Q: A proline sits in a loop beside a largely hydrophobic helix face, marking this site on a response regulator from Flavobacteriaceae. The binder is an 83-residue miniprotein.

The target sequence: MGKWSIGVIDDDDIYQMIMHKLICRTGLFKEKKKYCSAVMALEDFQDFNKALPDIILLDINMPEVDGWQFIERMRKLRPGFSTETRIYVVTSSIASSDVEKARTYEEIFEFLSKPLSVAKLKEIGEALDKSKSSA

The starting binder: SLSEYELRVIRKAGKEYRALLARKGLGSAPGSAEGYVSEEAIRELAKLSKEEFADVMVEVIENHPLPRLPSASELMRKIKRLA

Predicted complex (target, then binder):
């Protein structure tokens, strides 16, 4: 049984299905939350009685509210959220401008390329094990 | 001929497959034979439901030997196994 919760914020329903299957194969995640838009995620996260997912996989290119705007809105909505959730930005491109932009956001733990593998997802969960188990 | 639904499935499949090729460095070089998805394979992918296509993509992601993506024949065999 998995230990961590993970949220996937991405407007592509096929990608969401792929990620669900890969996440299940890790065996490391007890809860997978699907957010088909940044707006949907922001609405859920405004409820401070709910814990944030331990890990968020965040797409950049989404309609209405993109991944950068999601982070900026979270700063206002839930100050200090980056101590509660570990954000991985995931993109389908290798554009260096996005890599450089990601470095300006202290809330982003790591910038990753699609597709993610089971092995990479295990690394993500195990890295969280190391950081959280010392508490 | 292909239906509107089948064309939408092909476009989505192509997007995700092109993302995989870009990660492997294959989608940026003209004339590269590696990782190219044939029209025949794309036509077979168009027959799949969204869930079946996701299963194919999971198998490609997890079982493709580095650094090579599956050939058209290998992909067709995997698609047929899921169908």
């Amino acid at each position: 049984m998995g230990k961590w919760s993970i949220g996937v914020i991405d407007d592509d329903d096929i990608y969401q299905m792929i990620m669900h299957k890969l996440i299940c194969r890790t065996g490391l995640f007890k809860e997978k939350k699907k957010y088909c838009s940044a707006v949907m995620a922001l609405e859920d996260f405004q409820d401070f009685n709910k814990a944030l997912p331990d890990i968020i996989l965040l797409d950049i290119n989404m309609p209405e509210v993109d991944g950068w705007q999601f982070i900026e809105r979270m700063r206002k909505l839930r100050p200090g959220f980056s101590t509660e959730t570990r954000i991985y930005v995931v993109t389908s491109s290798i554009a260096s401008s996005d890599v450089e932009k990601a470095r300006t956001y202290e809330e982003i733990f790591e910038f990753l390329s699609k597709p993610l593998s089971v092995a990479k997802l295990k690394e993500i969960g195990e890295a969280l094990d190391k950081s959280k188990s010392s508490a | 001929s292909l239906s509107e639904y089948e064309l939408r499935v092909i476009r989505k499949a192509g997007k995700e497959y092109r993302a995989l090729l870009a990660r492997k460095g294959l989608g940026s070089a003209p004339g590269s034979a590696e990782g190219y998805v044939s029209e025949e394979a794309i036509r077979e992918l168009a027959k799949l439901s969204k869930e079946e296509f996701a299963d194919v993509m999971v198998e490609v992601i997890e079982n493709h030997p580095l650094p090579r993506l599956p050939s058209a024949s290998e992909l067709m065999r995997k698609i047929k196994r899921l169908a």

How do they meet?

A: The structures are computed, and every effect on binding is judged from a predicted interface, with nothing measured. The binder's third helix lies along the target's Ile14, Met17, Ile18 and Leu22, with salt bridges to Asp13, Lys21 and Arg25. Its first and third helices both reach the target's proline, Pro115. Each design is made from the template, meaning the best binder so far.

Q: What comes of alanine in place of both Arg23 and Lys50 in the binder?

A: The pair is predicted to be tolerated, and the template stays as it is. Position 23, in the first helix, loses the target's Pro115. Position 50, in the third, keeps the target's Met17 but gives up Ile14 and a salt bridge to Asp13. Neither long side chain seems essential here.

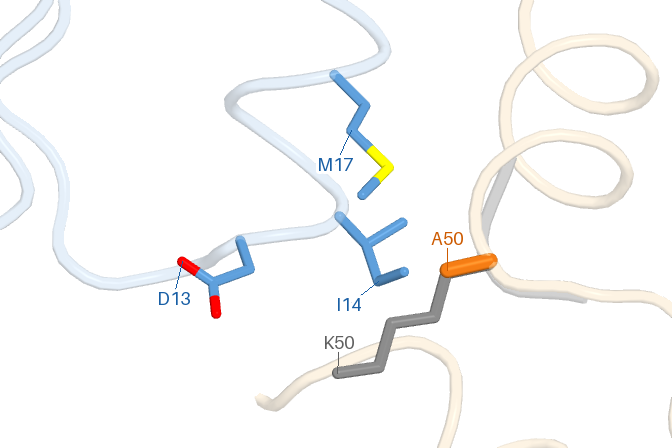
Alanine in place of Lys50, with the old side chain gray, the new one orange and the target's Asp13, Ile14 and Met17 blue. In every panel, a dashed line is a polar contact in that particular model; the text counts only contacts that most of the models share.

Q: And methionine in place of Glu62, in the binder's third helix?

A: Predicted binding is weaker. Glutamate rests against the target's Leu22 and Val118 and hydrogen-bonds to the Val118 backbone. Methionine lacks the carboxylate for that bond, a plausible cause, though the mutant cannot be placed reliably.

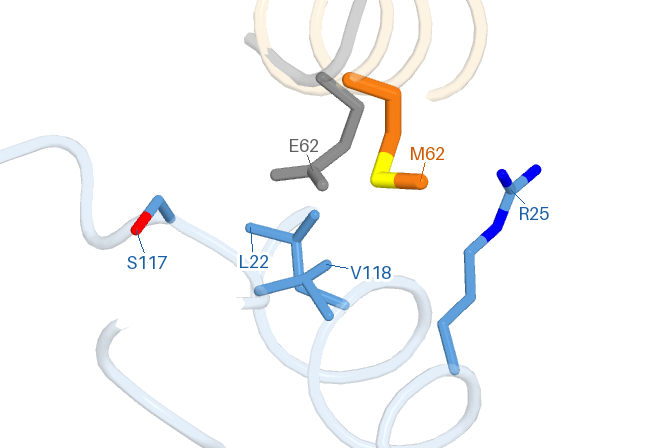
Methionine in place of Glu62, with the target's Leu22, Arg25, Ser117 and Val118.

Q: What about phenylalanine in place of Lys12, in the binder's first helix?

A: Predicted binding is about the same. Lysine only grazes the target's Asp12 and Ile14, whereas the ring lies against Tyr15 and Ile18. The added hydrophobic contact brings no evident gain and is not kept.

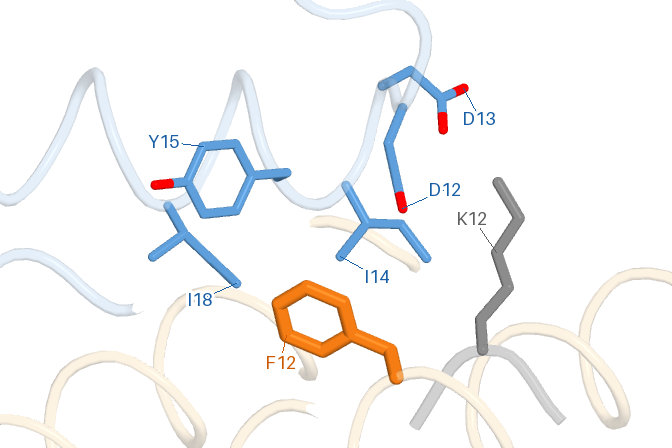
Phenylalanine in place of Lys12, with target residues including Ile14, Tyr15 and Ile18.

Q: How does tryptophan in place of Leu20 fare, in the same helix?

A: It is predicted to be tolerated, leaving the template unchanged. Leucine touches the target's Pro115, while tryptophan meets Ile14 and Ile18 and hydrogen-bonds to Asp12. One set of contacts may simply offset the other.

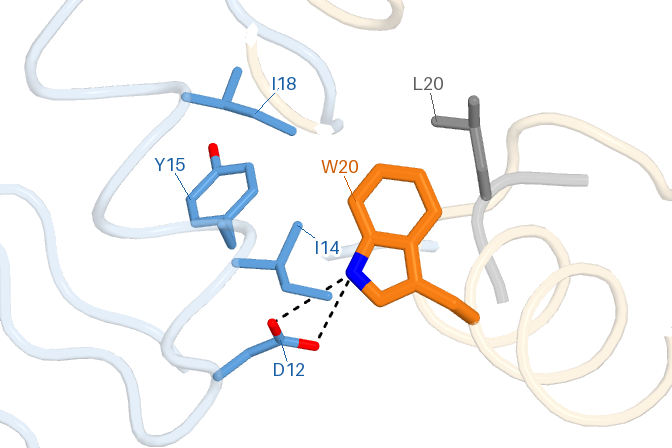
Tryptophan in place of Leu20, the old binder overlaid on the new pose, with the target's Asp12, Ile14, Tyr15 and Ile18.

Q: And arginine in place of the binder's Lys12?

A: This design is expected to bind about as well as the template and is not adopted. Arginine keeps the positive charge and settles against the target's Ile14, which lysine only brushes, apparently to little effect.

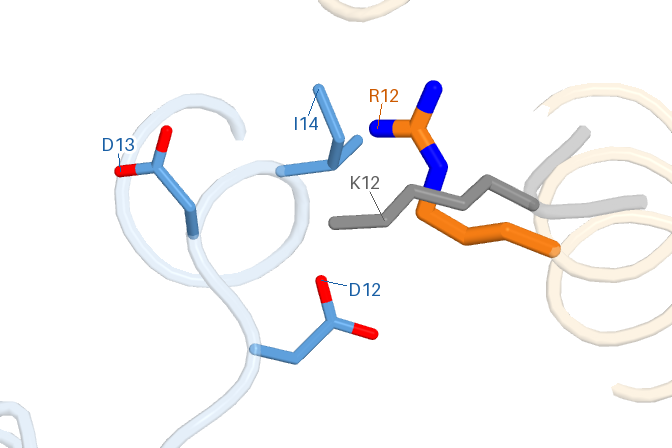
Arginine in place of Lys12, with the target's Asp12, Asp13 and Ile14.

Q: What does valine in place of Phe53 do in the binder's third helix?

A: The mutation is predicted to be tolerated, though the template keeps phenylalanine. Both side chains touch the target's Ile14, so a smaller hydrophobic group seems sufficient here.

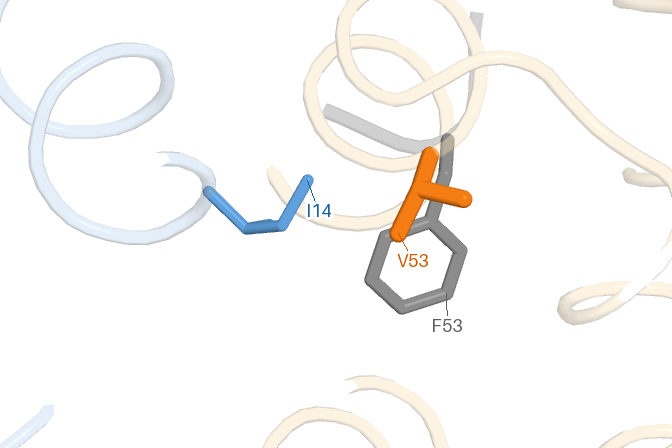
Valine in place of Phe53, with the target's Ile14.

Q: Suppose that helix has glutamate in place of Lys50 and leucine in place of Val58?

A: That is expected to be a weaker binder. In the template, Lys50 pairs with the target's Asp13, and Val58 nestles among the target's Ile18, Lys21 and Leu22. Glutamate could repel Asp13 and leucine could crowd its neighbors, but the mutant's position is uncertain and the effects cannot be separated.

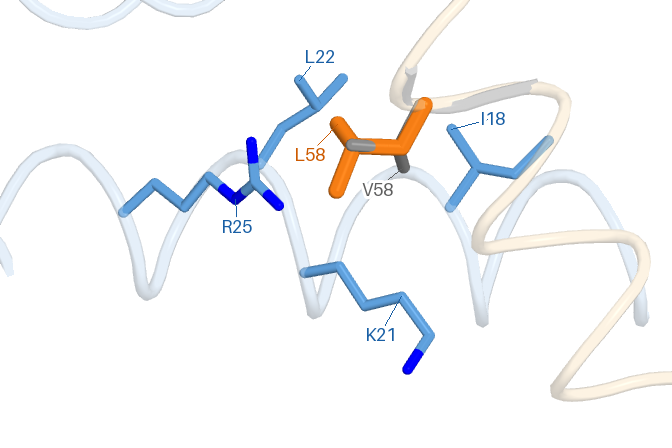
Leucine in place of Val58, with the target's Ile18, Lys21, Leu22 and Arg25.

Q: What about leucine in place of Asp55 with phenylalanine in place of Glu59, on the same helix?

A: Together they are predicted to be damaging. The two acids form salt bridges with the target's Lys21 and Arg25, respectively, which hydrophobic side chains cannot do. No dependable arrangement emerges for the mutant, but at least one charge pair probably matters.

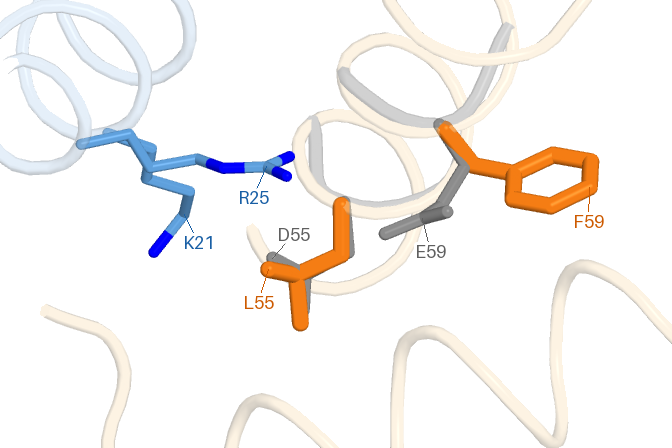
Leucine in place of Asp55 and phenylalanine in place of Glu59, with the target's Lys21 and Arg25.

Q: And asparagine in place of the binder's Glu62?

A: Predicted binding is weaker, and the new contacts are uncertain. Asparagine is polar but shorter and uncharged. Since methionine also falls short, the bond to the target's Val118 backbone may need both glutamate's reach and its carboxylate.

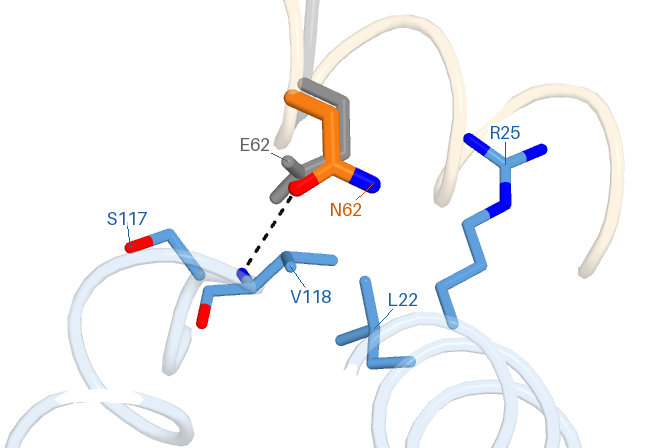
Asparagine in place of Glu62, with the target's Leu22, Arg25, Ser117 and Val118.

Q: In the binder's first helix, what follows from asparagine in place of Glu16 and leucine in place of Arg23?

A: Predicted binding is essentially unchanged, so the template stands. Glu16's unfavorable proximity to the target's Asp12 disappears, but neither new residue holds a contact, and binder positions 20 and 23 both lose the target's Pro115. These changes may cancel, or each may matter little.

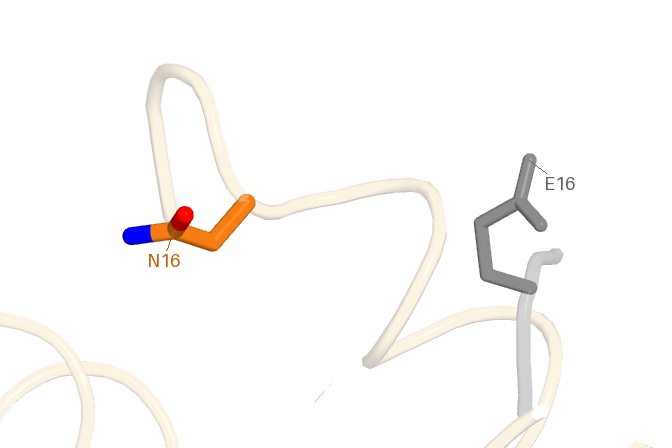
Asparagine in place of Glu16, the old binder overlaid on the new pose, with no target residue near enough to draw.

Q: How about methionine in place of Phe53 and lysine in place of Glu62 in the binder?

A: This is expected to be a much weaker binder, with no trustworthy placement. Phe53 normally touches the target's Ile14, but valine is tolerated there. Suspicion therefore falls on lysine, which cannot accept the hydrogen bond from the target's Val118, although neither mutation is isolated.

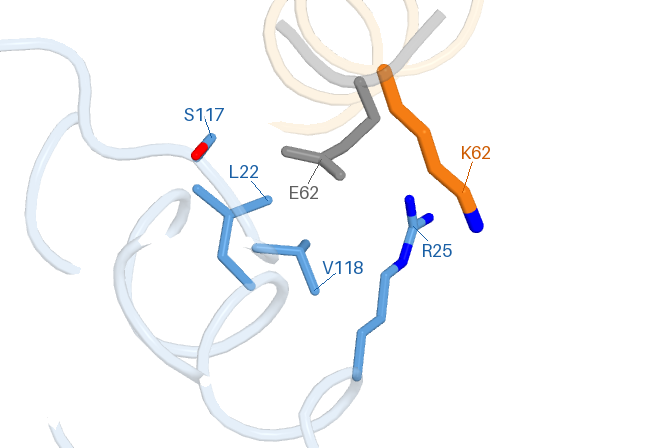
Lysine in place of Glu62, with the target's Leu22, Arg25, Ser117 and Val118.

Q: And arginine in place of the binder's Lys50, with leucine in place of Val58?

A: Predicted binding is far weaker, and the mutant's contacts are unresolved. Arginine preserves the charge that pairs with the target's Asp13, so repulsion cannot explain this loss. Leucine is common to both damaging designs at these positions, suggesting that it fits poorly among the target's Ile18, Lys21 and Leu22, though it is not tested alone.

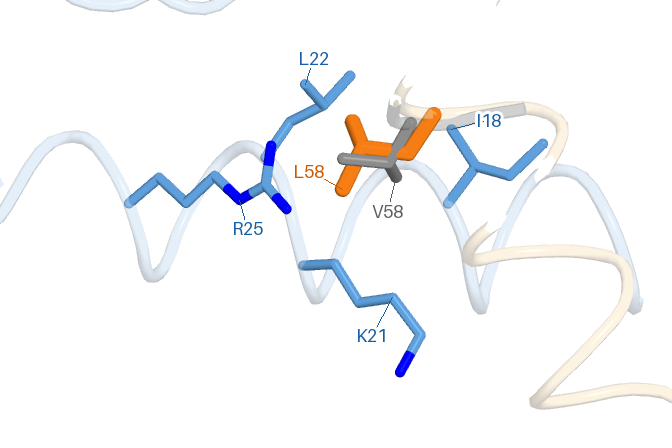
Leucine in place of Val58, shown with the target's Ile18, Lys21, Leu22 and Arg25.

Q: What if the binder has isoleucine in place of Val58 and tyrosine in place of Glu62?

A: The combination is predicted to be damaging. Both original residues touch the target's Leu22, and both replacements are larger. Crowding or loss of the glutamate's hydrogen bond could be responsible, but there is no reliable structure to decide between them.

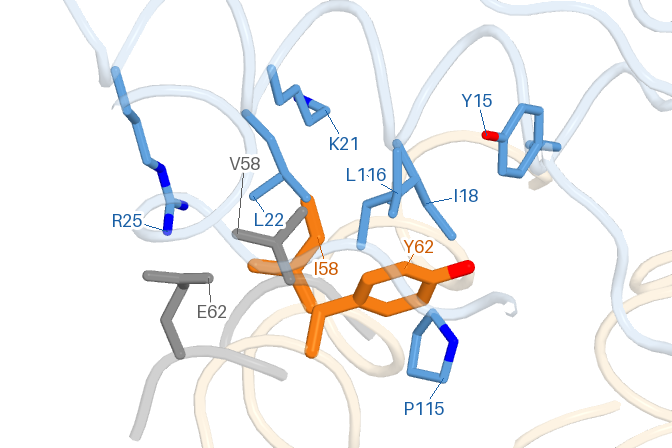
Isoleucine in place of Val58 and tyrosine in place of Glu62, with target residues including Ile18, Lys21, Leu22 and Pro115.

Q: What about phenylalanine in place of Val9 and glutamate in place of Lys12, in the binder's first helix?

A: Predicted binding is far stronger, and this design becomes the template. Val9 has no lasting target contact and Lys12 hardly any, and neither replacement holds one. Instead the binder shifts: its Leu20 leaves the target's Pro115, while its loop residue Leu69 settles against the target's Lys114 and Pro115, with a backbone-to-backbone hydrogen bond to Lys114. That loop contact may account for the gain, but the contacts do not show why the shift occurs or which mutation drives it.

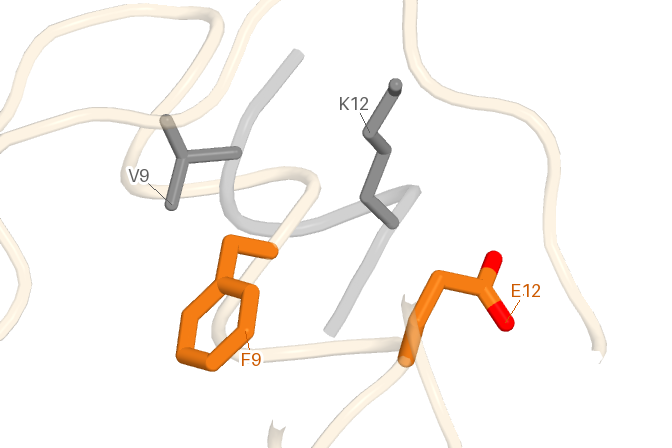
Phenylalanine in place of Val9 and glutamate in place of Lys12, the old binder overlaid on the new pose, with no target residue near enough to draw.

Q: On this template, what comes of tyrosine in place of Ala54 and aspartate in place of Leu69?

A: They are predicted to be severely damaging, leaving the binder's position in doubt. Ala54, in the third helix, sits against the target's Met17, where a large ring may not fit. Aspartate is also a poor substitute for leucine's nonpolar contact with the target's Lys114 and Pro115. Either could explain the loss.

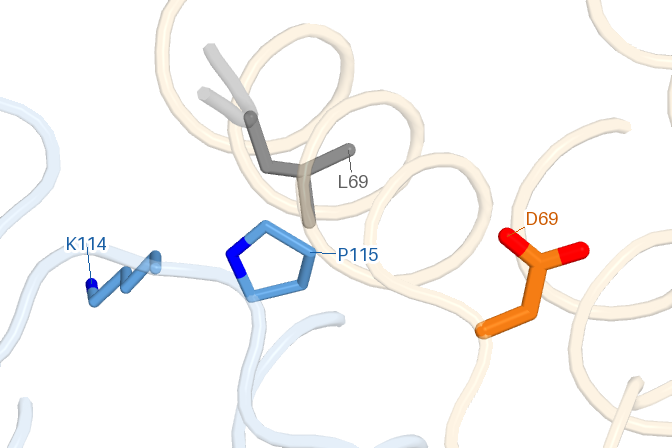
Aspartate in place of Leu69, the variant overlaid on the earlier pose, with the target's Lys114 and Pro115.

Q: And glutamine in place of Glu16, in the binder's first helix?

A: It is predicted to be advantageous and joins Phe9 and Glu12 in the template. Neither side chain holds a target contact, so the contacts do not explain the improvement.

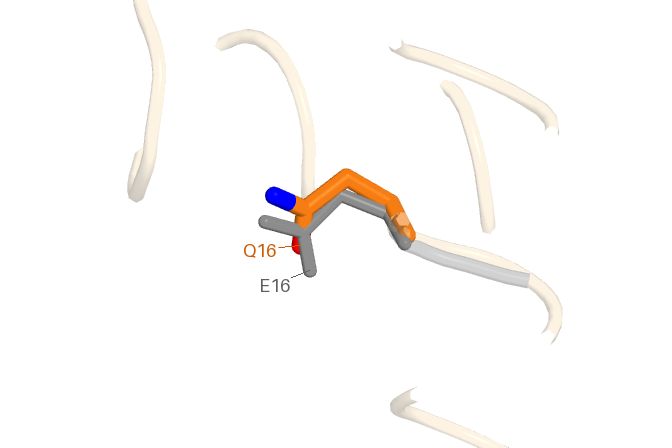
Glutamine in place of Glu16, with no target residue near enough to draw.

Q: How does the binder fare with valine in place of Phe53 and tryptophan in place of Ile61?

A: It is expected to be a far weaker binder. In the template's third helix, Phe53 touches the target's Ile14, and Ile61 lies against the target's Leu22 and Pro115. Valine alone is tolerated in the starting binder, so tryptophan's bulk is the likelier cause, though the template now differs and the mutant cannot be positioned with confidence.

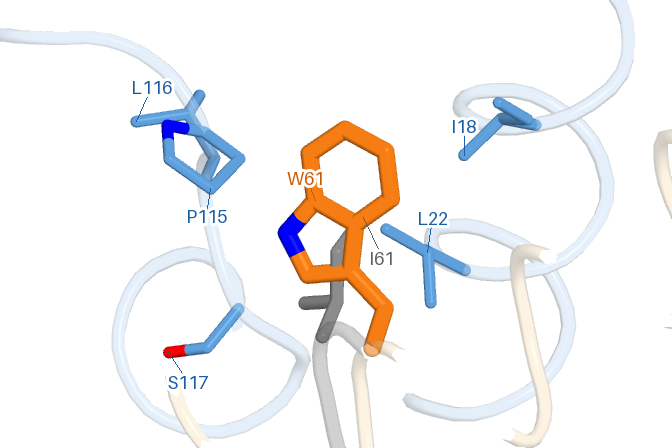
Tryptophan in place of Ile61, with target residues including Ile18, Leu22 and Pro115.

Q: What about serine in place of the binder's Leu69, with leucine in place of Ala72 in its fourth helix?

A: Predicted binding is much weaker. In the template, Leu69 touches the target's Tyr15, Lys114 and Pro115, while Ala72 meets the target's Ile14 and hydrogen-bonds through its backbone to Asp12. Neither replacement keeps a stable contact, even through the backbone. Serine may be too small and polar, leucine too large, or both.

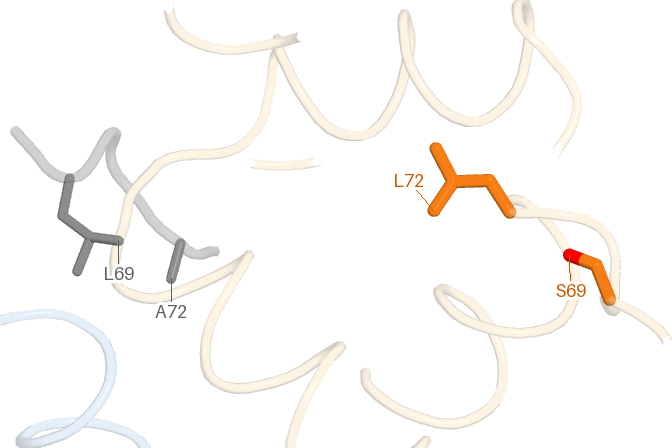
Serine in place of Leu69 and leucine in place of Ala72, the old binder overlaid on the new pose, with no target residue near enough to draw.

Q: And aspartate in place of Glu51, in the binder's third helix, with phenylalanine in place of His64 in the following loop?

A: The pair is predicted to be highly damaging. Aspartate keeps the salt bridge to the target's Lys21 and adds contact with Met17, while position 64 has no lasting contact either way. Yet the binder shifts. Its Phe9 and Glu12 reach the target's Ile14, bringing Glu12 near the like-charged Asp12 of the target. Its Lys50 stops resting on the target's Asp13, and its Leu69 loses the target's Tyr15 and the backbone bond to Lys114. This rearrangement may explain the loss, but neither mutation can be singled out.

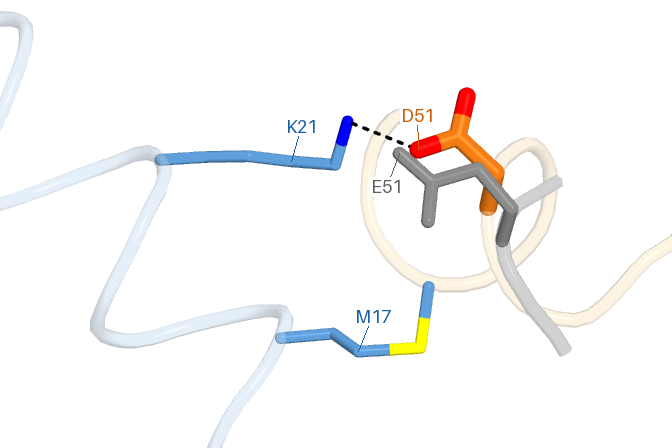
Aspartate in place of Glu51, with the target's Met17 and Lys21.

Q: Which design comes out best overall?

A: The one with phenylalanine in place of Val9, glutamate in place of Lys12 and glutamine in place of Glu16. Its interface is confidently modelled and its predicted binding is far stronger than at the start, although none of these residues steadily touches the target.

Its sequence: SLSEYELRFIREAGKQYRALLARKGLGSAPGSAEGYVSEEAIRELAKLSKEEFADVMVEVIENHPLPRLPSASELMRKIKRLA

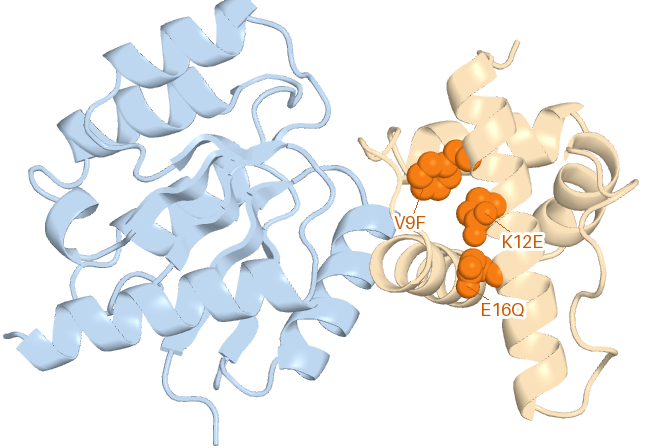
The whole final complex, with the target pale blue, the binder pale orange and the side chains that differ from the start as orange spheres.

Q: What does this target want from a binder?

A: The predictions favor a helix that lays hydrophobic side chains along the target's Ile14, Met17, Ile18, Leu22 and Pro115. The binder supplies Phe53, Ala54, Met57, Val58 and Ile61. Acids border that strip, with binder Glu51 and Asp55 pairing with the target's Lys21, Glu59 with its Arg25, and Glu62 reaching its Val118 backbone. Glu62 has the clearest support, since both single replacements weaken predicted binding.

They also favor a second contact area, with the binder's hydrophobic Leu69 against the target's Tyr15, Lys114 and Pro115. Nearby, the binder's small Ser71, Ala72 and Ser73 hydrogen-bond to the target's Asp12, and its Met76 touches the target's Ile14.

On the evidence of paired mutations, the predictions disfavor extra bulk at binder positions 54, 58, 61 and 72, polar residues at 69, and hydrophobic replacements for the acids at 55 and 59. New direct contacts from the first helix bring no predicted gain, while the favored designs have the binder's loop seated against the target's Lys114 and Pro115.